Engineer: The antibody covers an arginine-rich helix, a neighbouring strand and the C-terminal stretch of a bacterial GIY-YIG domain-containing protein.

The target is: MKKGRKREWAVYILRCGDGSLYTGIAKDVAARVERHRRGKGAAYTRTHLPVRLVYQEPRRTRSSALIREAQIKRMSRSSKKKMICGRYAGIDKIQN

The starting Fv is: VH: QITLKESGPTLVKPTQTLTLTCTVSGFSLTKRSIHWIRQPPGKALEWLGVIYLDGDTDYNAAFMSRLTITKDNSKNQVVLTMNNMDPVDTATYYCARESLVYYGFDYWGQGTLVTVSS VL: DIQMTQSPSSLSASVGDRVTITCKASQDIREFLAWYQQKPGKAPKLLIYDAKRLQTGVPDRFSGSGYGTDFTFTISSLQPEDIATYFCQQGKKLPRTFGQGTKLEIK

Modelled complex:
């Protein structure tokens, strides 16, 4: 029996081959990242391989994920890097 | 608990076809790719190929003419088929999962030794 | 394919010694290098990723360094349980390729 609200979405960040940061959303971050790593995720990441997952933040809804994605895309690179460093320890959980 | 386990015959005659099964637990094959890697006795590991979450594959060119990787998502099974086996194909065969955070294999099966001899 | 050349092929050292193993890639692989430990009859165990980062649960006597084509793996003070074969692996391109290994023994 399910209790409480389910967090079915996430915002994630990839570090690309040139060091640039790519932000996206997904219901299944692990599956989405695997598509990126094979070059079938997005036009940007396809041309900036290899990529790796550096950040994930769960969200309850697609709308909440989209809003957060937009917020992150507006952040400066240094703010993004600080945020990523603060969450790096949690990435091992994503690989499961 | 994430696990991978290889199963199949341990002895194969030259020219026969090898079929190995990797059974996974603790994650879904609809979400993660599985790699096959082998190690001849006393030699370096050799990457054979990968089956992706959508069922597409990439193979090492050295083996691609006789290698097929398939899967059944509902059974949590990935199947390696290698045709025309030769004594030089004697090796321990592993299935493994690559990390999403770095480029390395963080989970391996225990491996199965396959001997090819007359 | 990217070839990985590892040296030495074998090494004998005493408990407490500093051990160094090198790995050279035939092409620039940046930091995309992993180091594995393999004990007889077992699958490889990942120790180091991205050339220098320790995998969770790996003792800090293990370390790695390098970038581009030349990489070094070090055990700062050899312990009896470190008897194994050690491999490097490049992860930049498919096929993933491995060094031939260094067999480490205790004197």
């Amino acid at each position: 029996m399910k209790k409480g609200r389910k967090r079915e979405w996430a915002v994630y960040i990839l570090r690309c081959g040139d060091g640039s940061l790519y932000t996206g959303i997904a219901k299944d971050v692990a599956a989405r990242v695997e598509r990126h790593r094979r070059g079938k995720g997005a036009a940007y990441t396809r041309t900036h391989l290899p990529v790796r997952l550096v950040y994930q933040e769960p969200r309850r809804t697609r709308s909440s994920a989209l809003i957060r994605e937009a917020q992150i895309k507006r952040m400066s690179r240094s703010s993004k890097k600080k945020m990523i460093c603060g969450r790096y320890a949690g990435i091992d959980k994503i690989q499961n | 608990q994430i696990t991978l386990k290889e199963s199949g015959p341990t002895l194969v005659k030259p020219t026969q076809t090898l079929t190995l099964t990797c059974t996974v637990s603790g994650f879904s094959l609809t979400k993660r790719s599985i790699h096959w890697i082998r190690q001849p006795p006393g030699k370096a590991l050799e990457w054979l190929g990968v089956i992706y979450l959508d069922g597409d594959t990439d193979y090492n060119a050295a083996f691609m003419s006789r290698l097929t990787i398939t899967k059944d998502n509902s059974k949590n099974q990935v199947v390696l088929t290698m045709n025309n086996m030769d004594p030089v194909d004697t090796a321990t065969y592993y299935c493994a999962r690559e990390s999403l955070v770095y480029y390395g294999f963080d989970y391996w099966g225990q491996g199965t030794l396959v001997t090819v001899s007359s | 394919d990217i070839q990985m050349t590892q040296s030495p092929s074998s090494l004998s050292a005493s408990v407490g010694d500093r051990v160094t193993i090198t790995c050279k890639a035939s092409q620039d692989i940046r930091e995309f290098l992993a180091w594995y430990q393999q004990k007889p009859g077992k699958a490889p165990k990942l120790l180091i990723y991205d050339a220098k980062r320790l995998q969770t649960g790996v003792p800090d006597r293990f370390s790695g360094s390098g970038y581009g084509t030349d990489f070094t793996f070090t055990i700062s003070s050899l312990q009896p349980e470190d008897i194994a074969t050690y491999f490097c692996q490049q992860g930049k391109k498919l096929p993933r390729t491995f060094g031939q290994g260094t067999k480490l023994e205790i004197k």

Analyst: The structures and binding effects are computed, so however plausible, they remain unmeasured. Numbering is sequential along each chain. Antibody residues carry HC or LC, for heavy or light chain, and all others are the target's.

Engineer: What comes of HC leucine 53 to isoleucine with LC glycine 91 to leucine?

Analyst: Predicted affinity rises sharply, and this becomes the working design. HC Leu53 rested on Ala31. Isoleucine also covers Ala30 and Glu34, and its backbone hydrogen-bonds to Glu34, although HC Arg32 loses its salt bridge there. LC 91 makes no lasting contact either way. Branching near the backbone may suit this helix face, but the mutations are not separated.

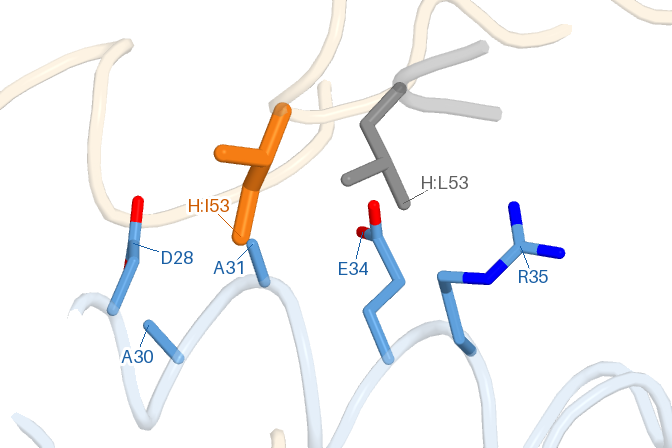
HC leucine 53 to isoleucine, old side chain gray and new orange, with target Ala30, Ala31 and Glu34 in blue. Throughout, dashed lines are the polar contacts of just the one model drawn; the text counts only contacts that most of the models share.

Engineer: And HC threonine 57 to serine with HC serine 99 to arginine?

Analyst: Predicted affinity holds about level, so neither is kept. HC 57 stays off the target. HC Arg99 retains the backbone hydrogen bond to Arg37 but loses serine's bond to Gln95, and its charge finds no partner.

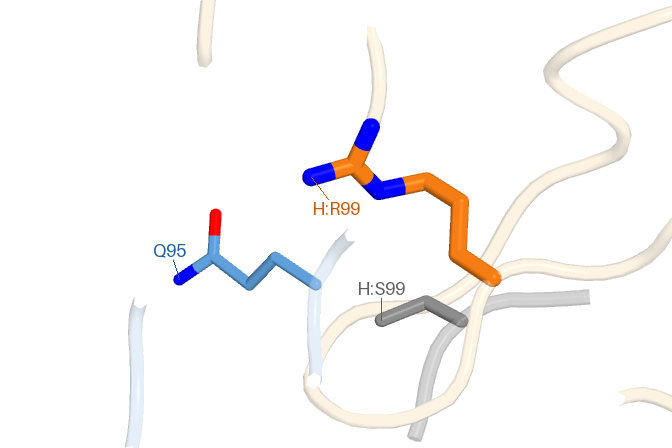
HC serine 99 to arginine, beside target Gln95.

Engineer: What about HC leucine 100 to tryptophan with LC arginine 30 to leucine?

Analyst: Little change in binding is expected, and the working design stays. Tryptophan reaches beyond Ala30 to Val29, Val33 and target Leu53, while LC 30 gives up its hydrogen bond to the backbone of target Leu49. Extra packing and lost polar contacts may cancel.

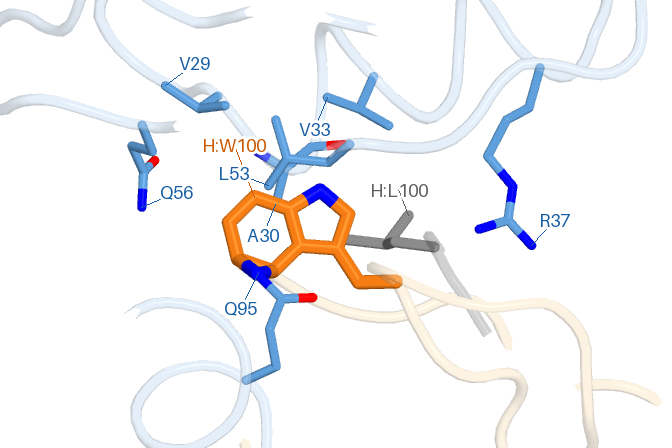
HC leucine 100 to tryptophan, with target Val29, Ala30, Val33 and Leu53.

Engineer: HC isoleucine 53 to arginine with HC tyrosine 103 to isoleucine?

Analyst: This variant is predicted to weaken binding greatly and is dropped. It cannot be placed reliably, so its contacts are unknown. Arginine may fit poorly against Ala30 and Ala31, and HC 103 loses the ring that lay against Arg37 and Pro50.

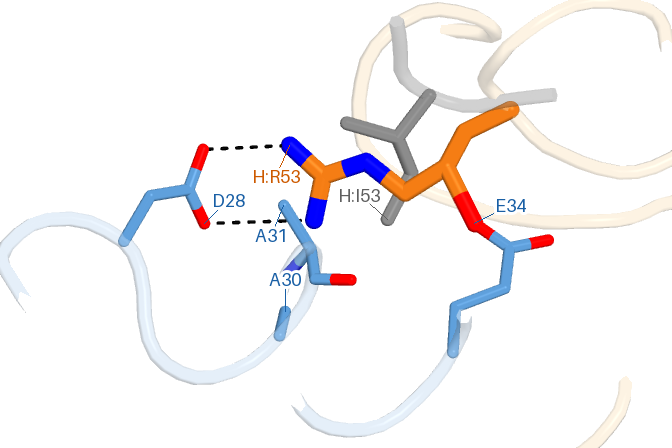
HC isoleucine 53 to arginine, near target Ala30, Ala31 and Glu34.

Engineer: How about HC arginine 32 to tyrosine with HC tyrosine 102 to phenylalanine?

Analyst: The pair is expected to help, and both join the working design. The contacts do not explain why: HC 32 loses its hydrogen bonds to the backbone of Ile94 and Gln95, while HC 102 simply keeps its backbone bond to Arg37.

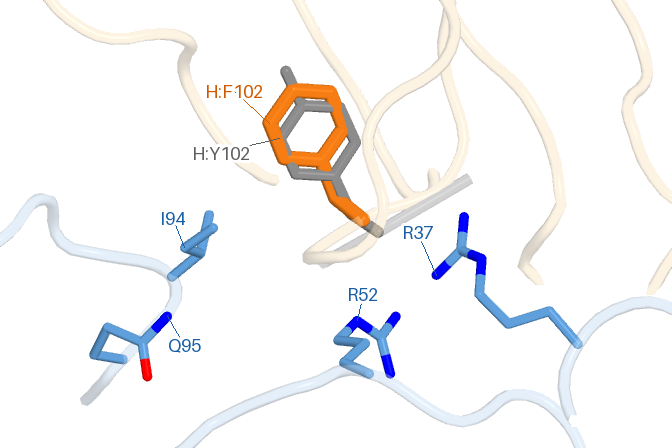
HC tyrosine 102 to phenylalanine, with target Arg37, Arg52, Ile94 and Gln95.

Engineer: HC tyrosine 52 to phenylalanine with HC leucine 100 to isoleucine?

Analyst: Predicted affinity falls, so both are discarded. Either ring at HC 52 lies against Glu34 and Arg38. HC Ile100 still meets the helix but loses leucine's backbone-to-backbone hydrogen bond with target Leu53, perhaps because its branching shifts the loop.

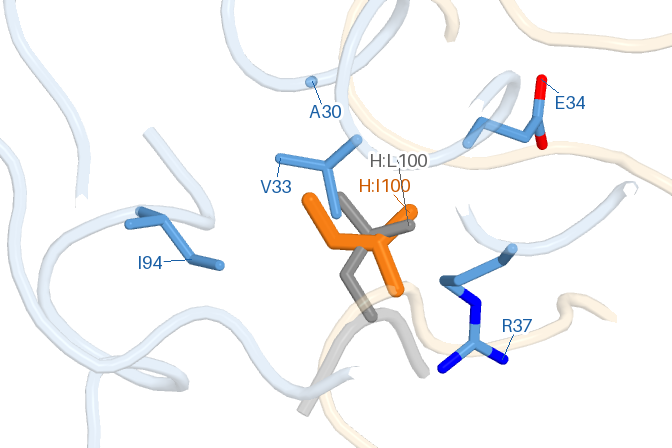
HC leucine 100 to isoleucine, with target Ala30, Val33, Glu34 and Arg37.

Engineer: What of HC isoleucine 53 to leucine with HC phenylalanine 102 to tyrosine?

Analyst: These reversions are expected to hurt badly, and neither is kept. Leucine touches the same residues as isoleucine here, so any difference in fit is subtle. HC Tyr102 loses the backbone bond to Arg37, and HC Ser33 its bond to Glu34. Either mutation could be responsible.

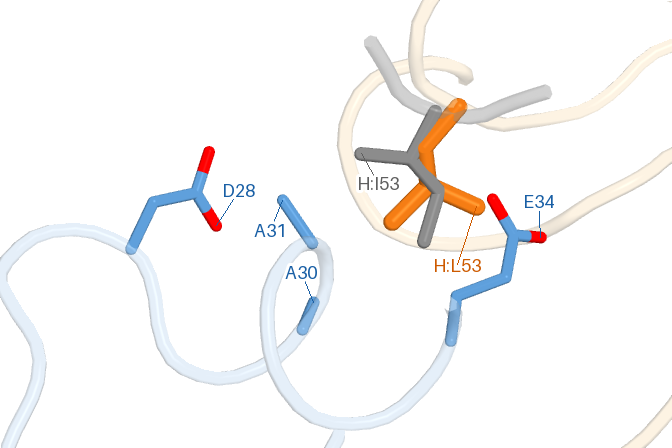
HC isoleucine 53 to leucine, beside target Ala30, Ala31 and Glu34.

Engineer: HC threonine 30 to isoleucine with LC tyrosine 49 to leucine?

Analyst: Predicted binding is essentially unchanged, and the working design stands. HC 30 only grazes the target near Ala30, and LC 49 has no stable contact before or after, so both seem peripheral here.

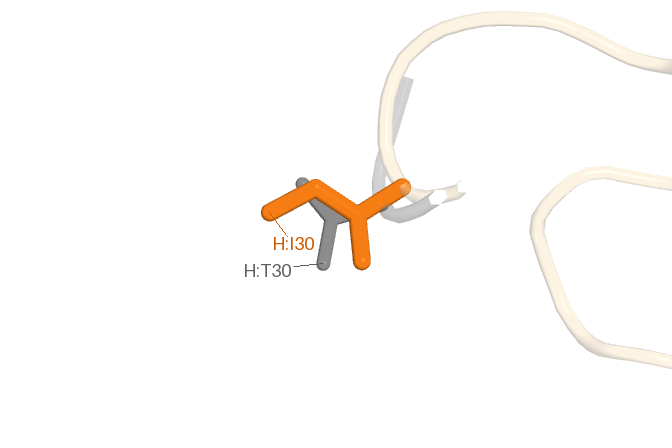
HC threonine 30 to isoleucine, with no target residue near enough to show.

Engineer: And HC tyrosine 103 to glutamate with LC leucine 54 to tyrosine?

Analyst: That is predicted to weaken binding and is set aside. Glutamate forms salt bridges with Arg37 and Arg52 but gives up the ring's contact with Arg37 and Pro50. LC 54 remains uninvolved. The new charge pairs may not repay the lost packing and the cost of taking glutamate out of water.

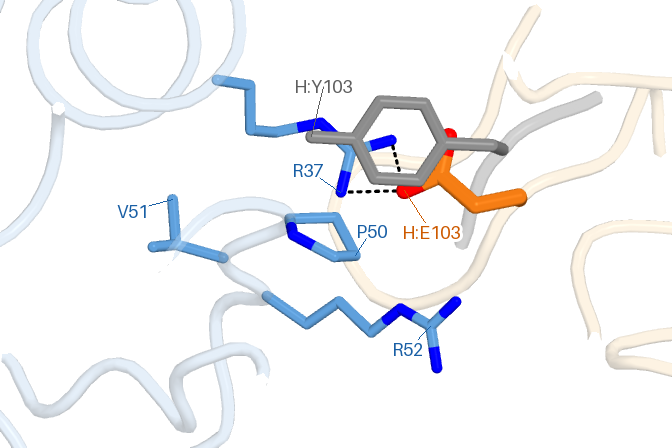
HC tyrosine 103 to glutamate, with target Arg37, Pro50, Val51 and Arg52.

Engineer: HC valine 101 to aspartate with LC phenylalanine 32 to tyrosine?

Analyst: Predicted affinity falls, and neither carries forward. Valine nestled against target Leu53 and Ile94, whereas aspartate merely brushes Arg37, Arg52 and Leu53. A charge probably suits that hydrophobic patch poorly. Either ring at LC 32 contacts Pro50.

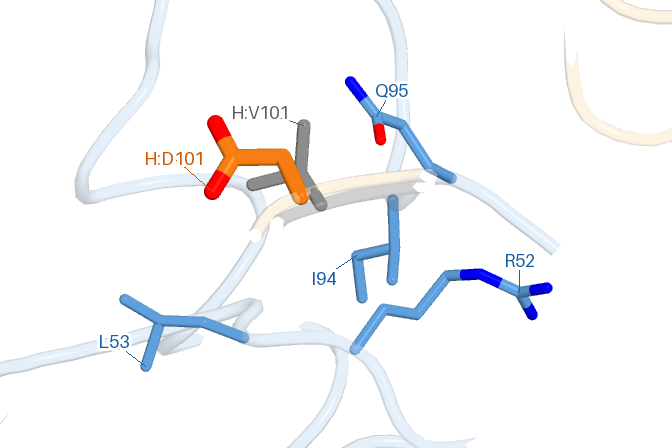
HC valine 101 to aspartate, near target Arg52, Leu53 and Ile94.

Engineer: What about HC isoleucine 53 to phenylalanine with LC aspartate 50 to glutamine?

Analyst: Predicted affinity falls steeply, so the working design stays. No dependable bound structure emerges. The ring may be too bulky for the helix face, and neutral glutamine cannot replace the salt bridge from LC Asp50 to Arg52.

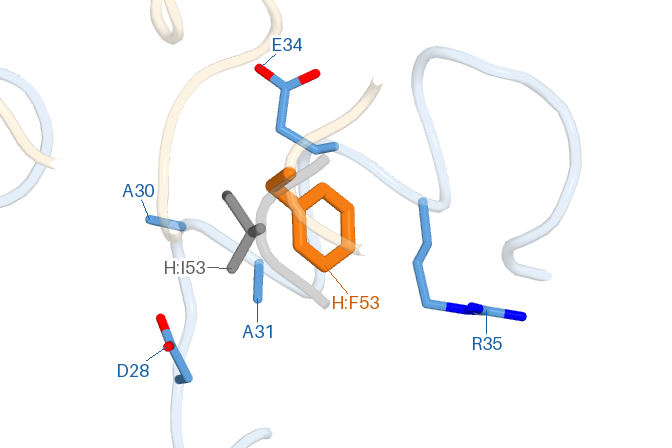
HC isoleucine 53 to phenylalanine, with target Ala30, Ala31 and Glu34.

Engineer: HC serine 99 to arginine with LC arginine 30 to isoleucine?

Analyst: This variant is predicted to strengthen binding and becomes the working design. HC Arg99 keeps the backbone bond to Arg37 and adds a salt bridge with Asp92 and a hydrogen bond to Gln95. LC Ile30 loses arginine's bond to target Leu49 and just skims Pro50. Earlier, HC Arg99 came with neither that bridge nor a gain, so its value probably depends on context, perhaps on the since-removed charge of HC Arg32.

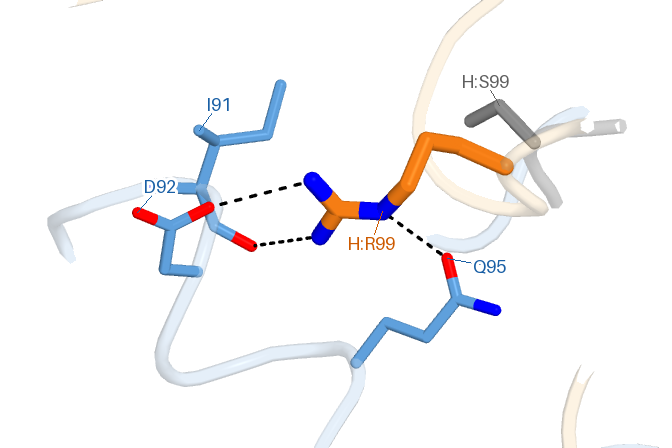
HC serine 99 to arginine, with target Ile91, Asp92 and Gln95.

Engineer: How about HC tyrosine 32 to arginine with HC phenylalanine 102 to histidine?

Analyst: Together they are expected to hurt and are not adopted. HC Arg32 trades tyrosine's packing against Gln95 for bonds to the backbone of Ile94 and Gln95. The more polar histidine loses phenylalanine's contact with Ile91, and the bridge from HC Arg99 to Asp92 disappears. Both losses may matter.

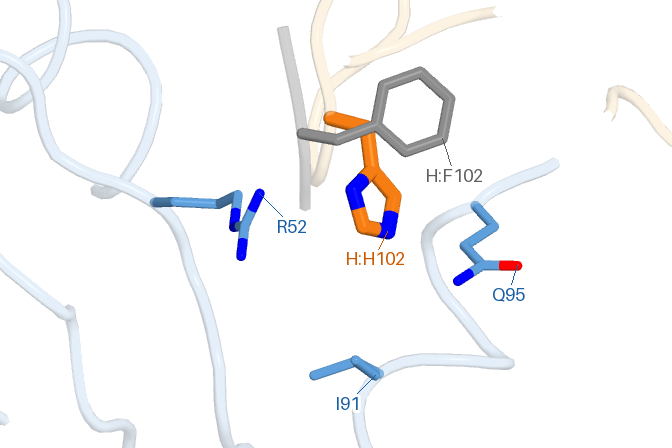
HC phenylalanine 102 to histidine, near target Arg52, Ile91 and Gln95.

Engineer: HC tyrosine 32 to arginine with HC arginine 99 to serine?

Analyst: Binding is predicted to weaken, so both are left behind. Serine loses the links to Asp92 and Gln95, and the bonds HC Arg32 regains to the target backbone apparently do not compensate.

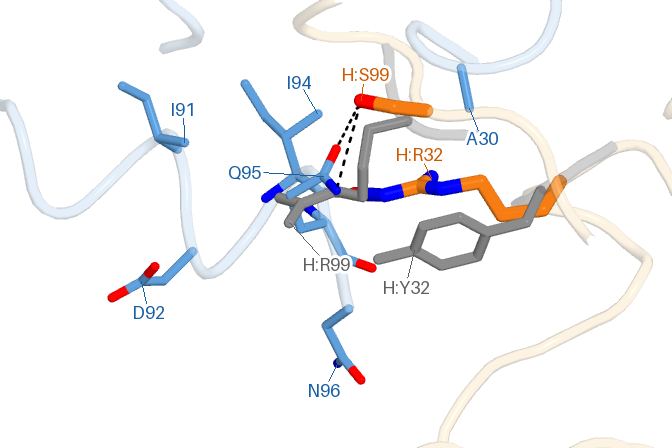
HC arginine 99 to serine and HC tyrosine 32 to arginine, with target Asp92, Ile94 and Gln95.

Engineer: And HC arginine 99 to lysine with LC phenylalanine 32 to tyrosine?

Analyst: A large fall in affinity is predicted, and the variant is dropped. Its placement is too uncertain to read contacts from. Lysine may not reproduce arginine's bonding to both Asp92 and Gln95. However, LC Tyr32, which alters a ring lying against Pro50 and Arg52, also appeared in an earlier setback and may contribute.

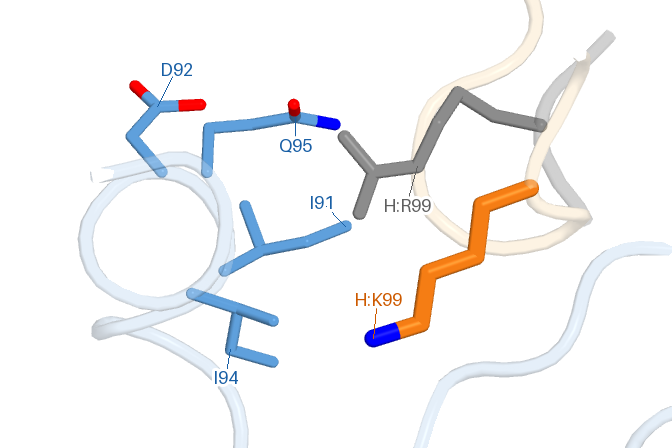
HC arginine 99 to lysine, beside target Ile91, Asp92 and Gln95.

Engineer: Which design comes out best?

Analyst: The one carrying HC Tyr32, HC Ile53, HC Arg99, HC Phe102, LC Ile30 and LC Leu91. Its predicted binding is far stronger than the starting design's, with moderate confidence in the interface.

Its sequence is: VH: QITLKESGPTLVKPTQTLTLTCTVSGFSLTKYSIHWIRQPPGKALEWLGVIYIDGDTDYNAAFMSRLTITKDNSKNQVVLTMNNMDPVDTATYYCARERLVFYGFDYWGQGTLVTVSS VL: DIQMTQSPSSLSASVGDRVTITCKASQDIIEFLAWYQQKPGKAPKLLIYDAKRLQTGVPDRFSGSGYGTDFTFTISSLQPEDIATYFCQQLKKLPRTFGQGTKLEIK

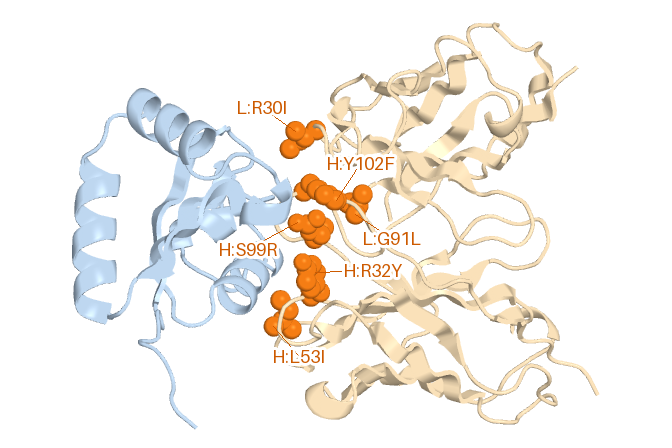
The final complex, target pale blue and antibody pale orange, with side chains that differ from the start as orange spheres.

Engineer: So what does this target want from a binder?

Analyst: The predictions favor hydrophobic contacts surrounded by matched charges. On the helix, that means compact HC Ile53 against Ala30 and Ala31, and HC Leu100, whose backbone also pairs with target Leu53. Nonpolar HC Val101 and HC Phe102 cover Ile91, HC Tyr32 rests on Gln95, and the rings of HC Tyr103 and LC Phe32 cover Pro50 and Arg52.

Acidic side chains meet the target's basic ones: HC Asp54 and HC Asp56 around Arg38, HC Glu98 at Arg37, and LC Glu31 and LC Asp50 at Arg52. HC Arg99 answers Asp92.

The predictions disfavor long or bulky residues at HC 53, acids at HC 101 or HC 103, more polar rings at HC 102 or LC 32, and replacing HC Arg99 once its bridge forms. Because the mutations came in pairs, each preference remains an inference.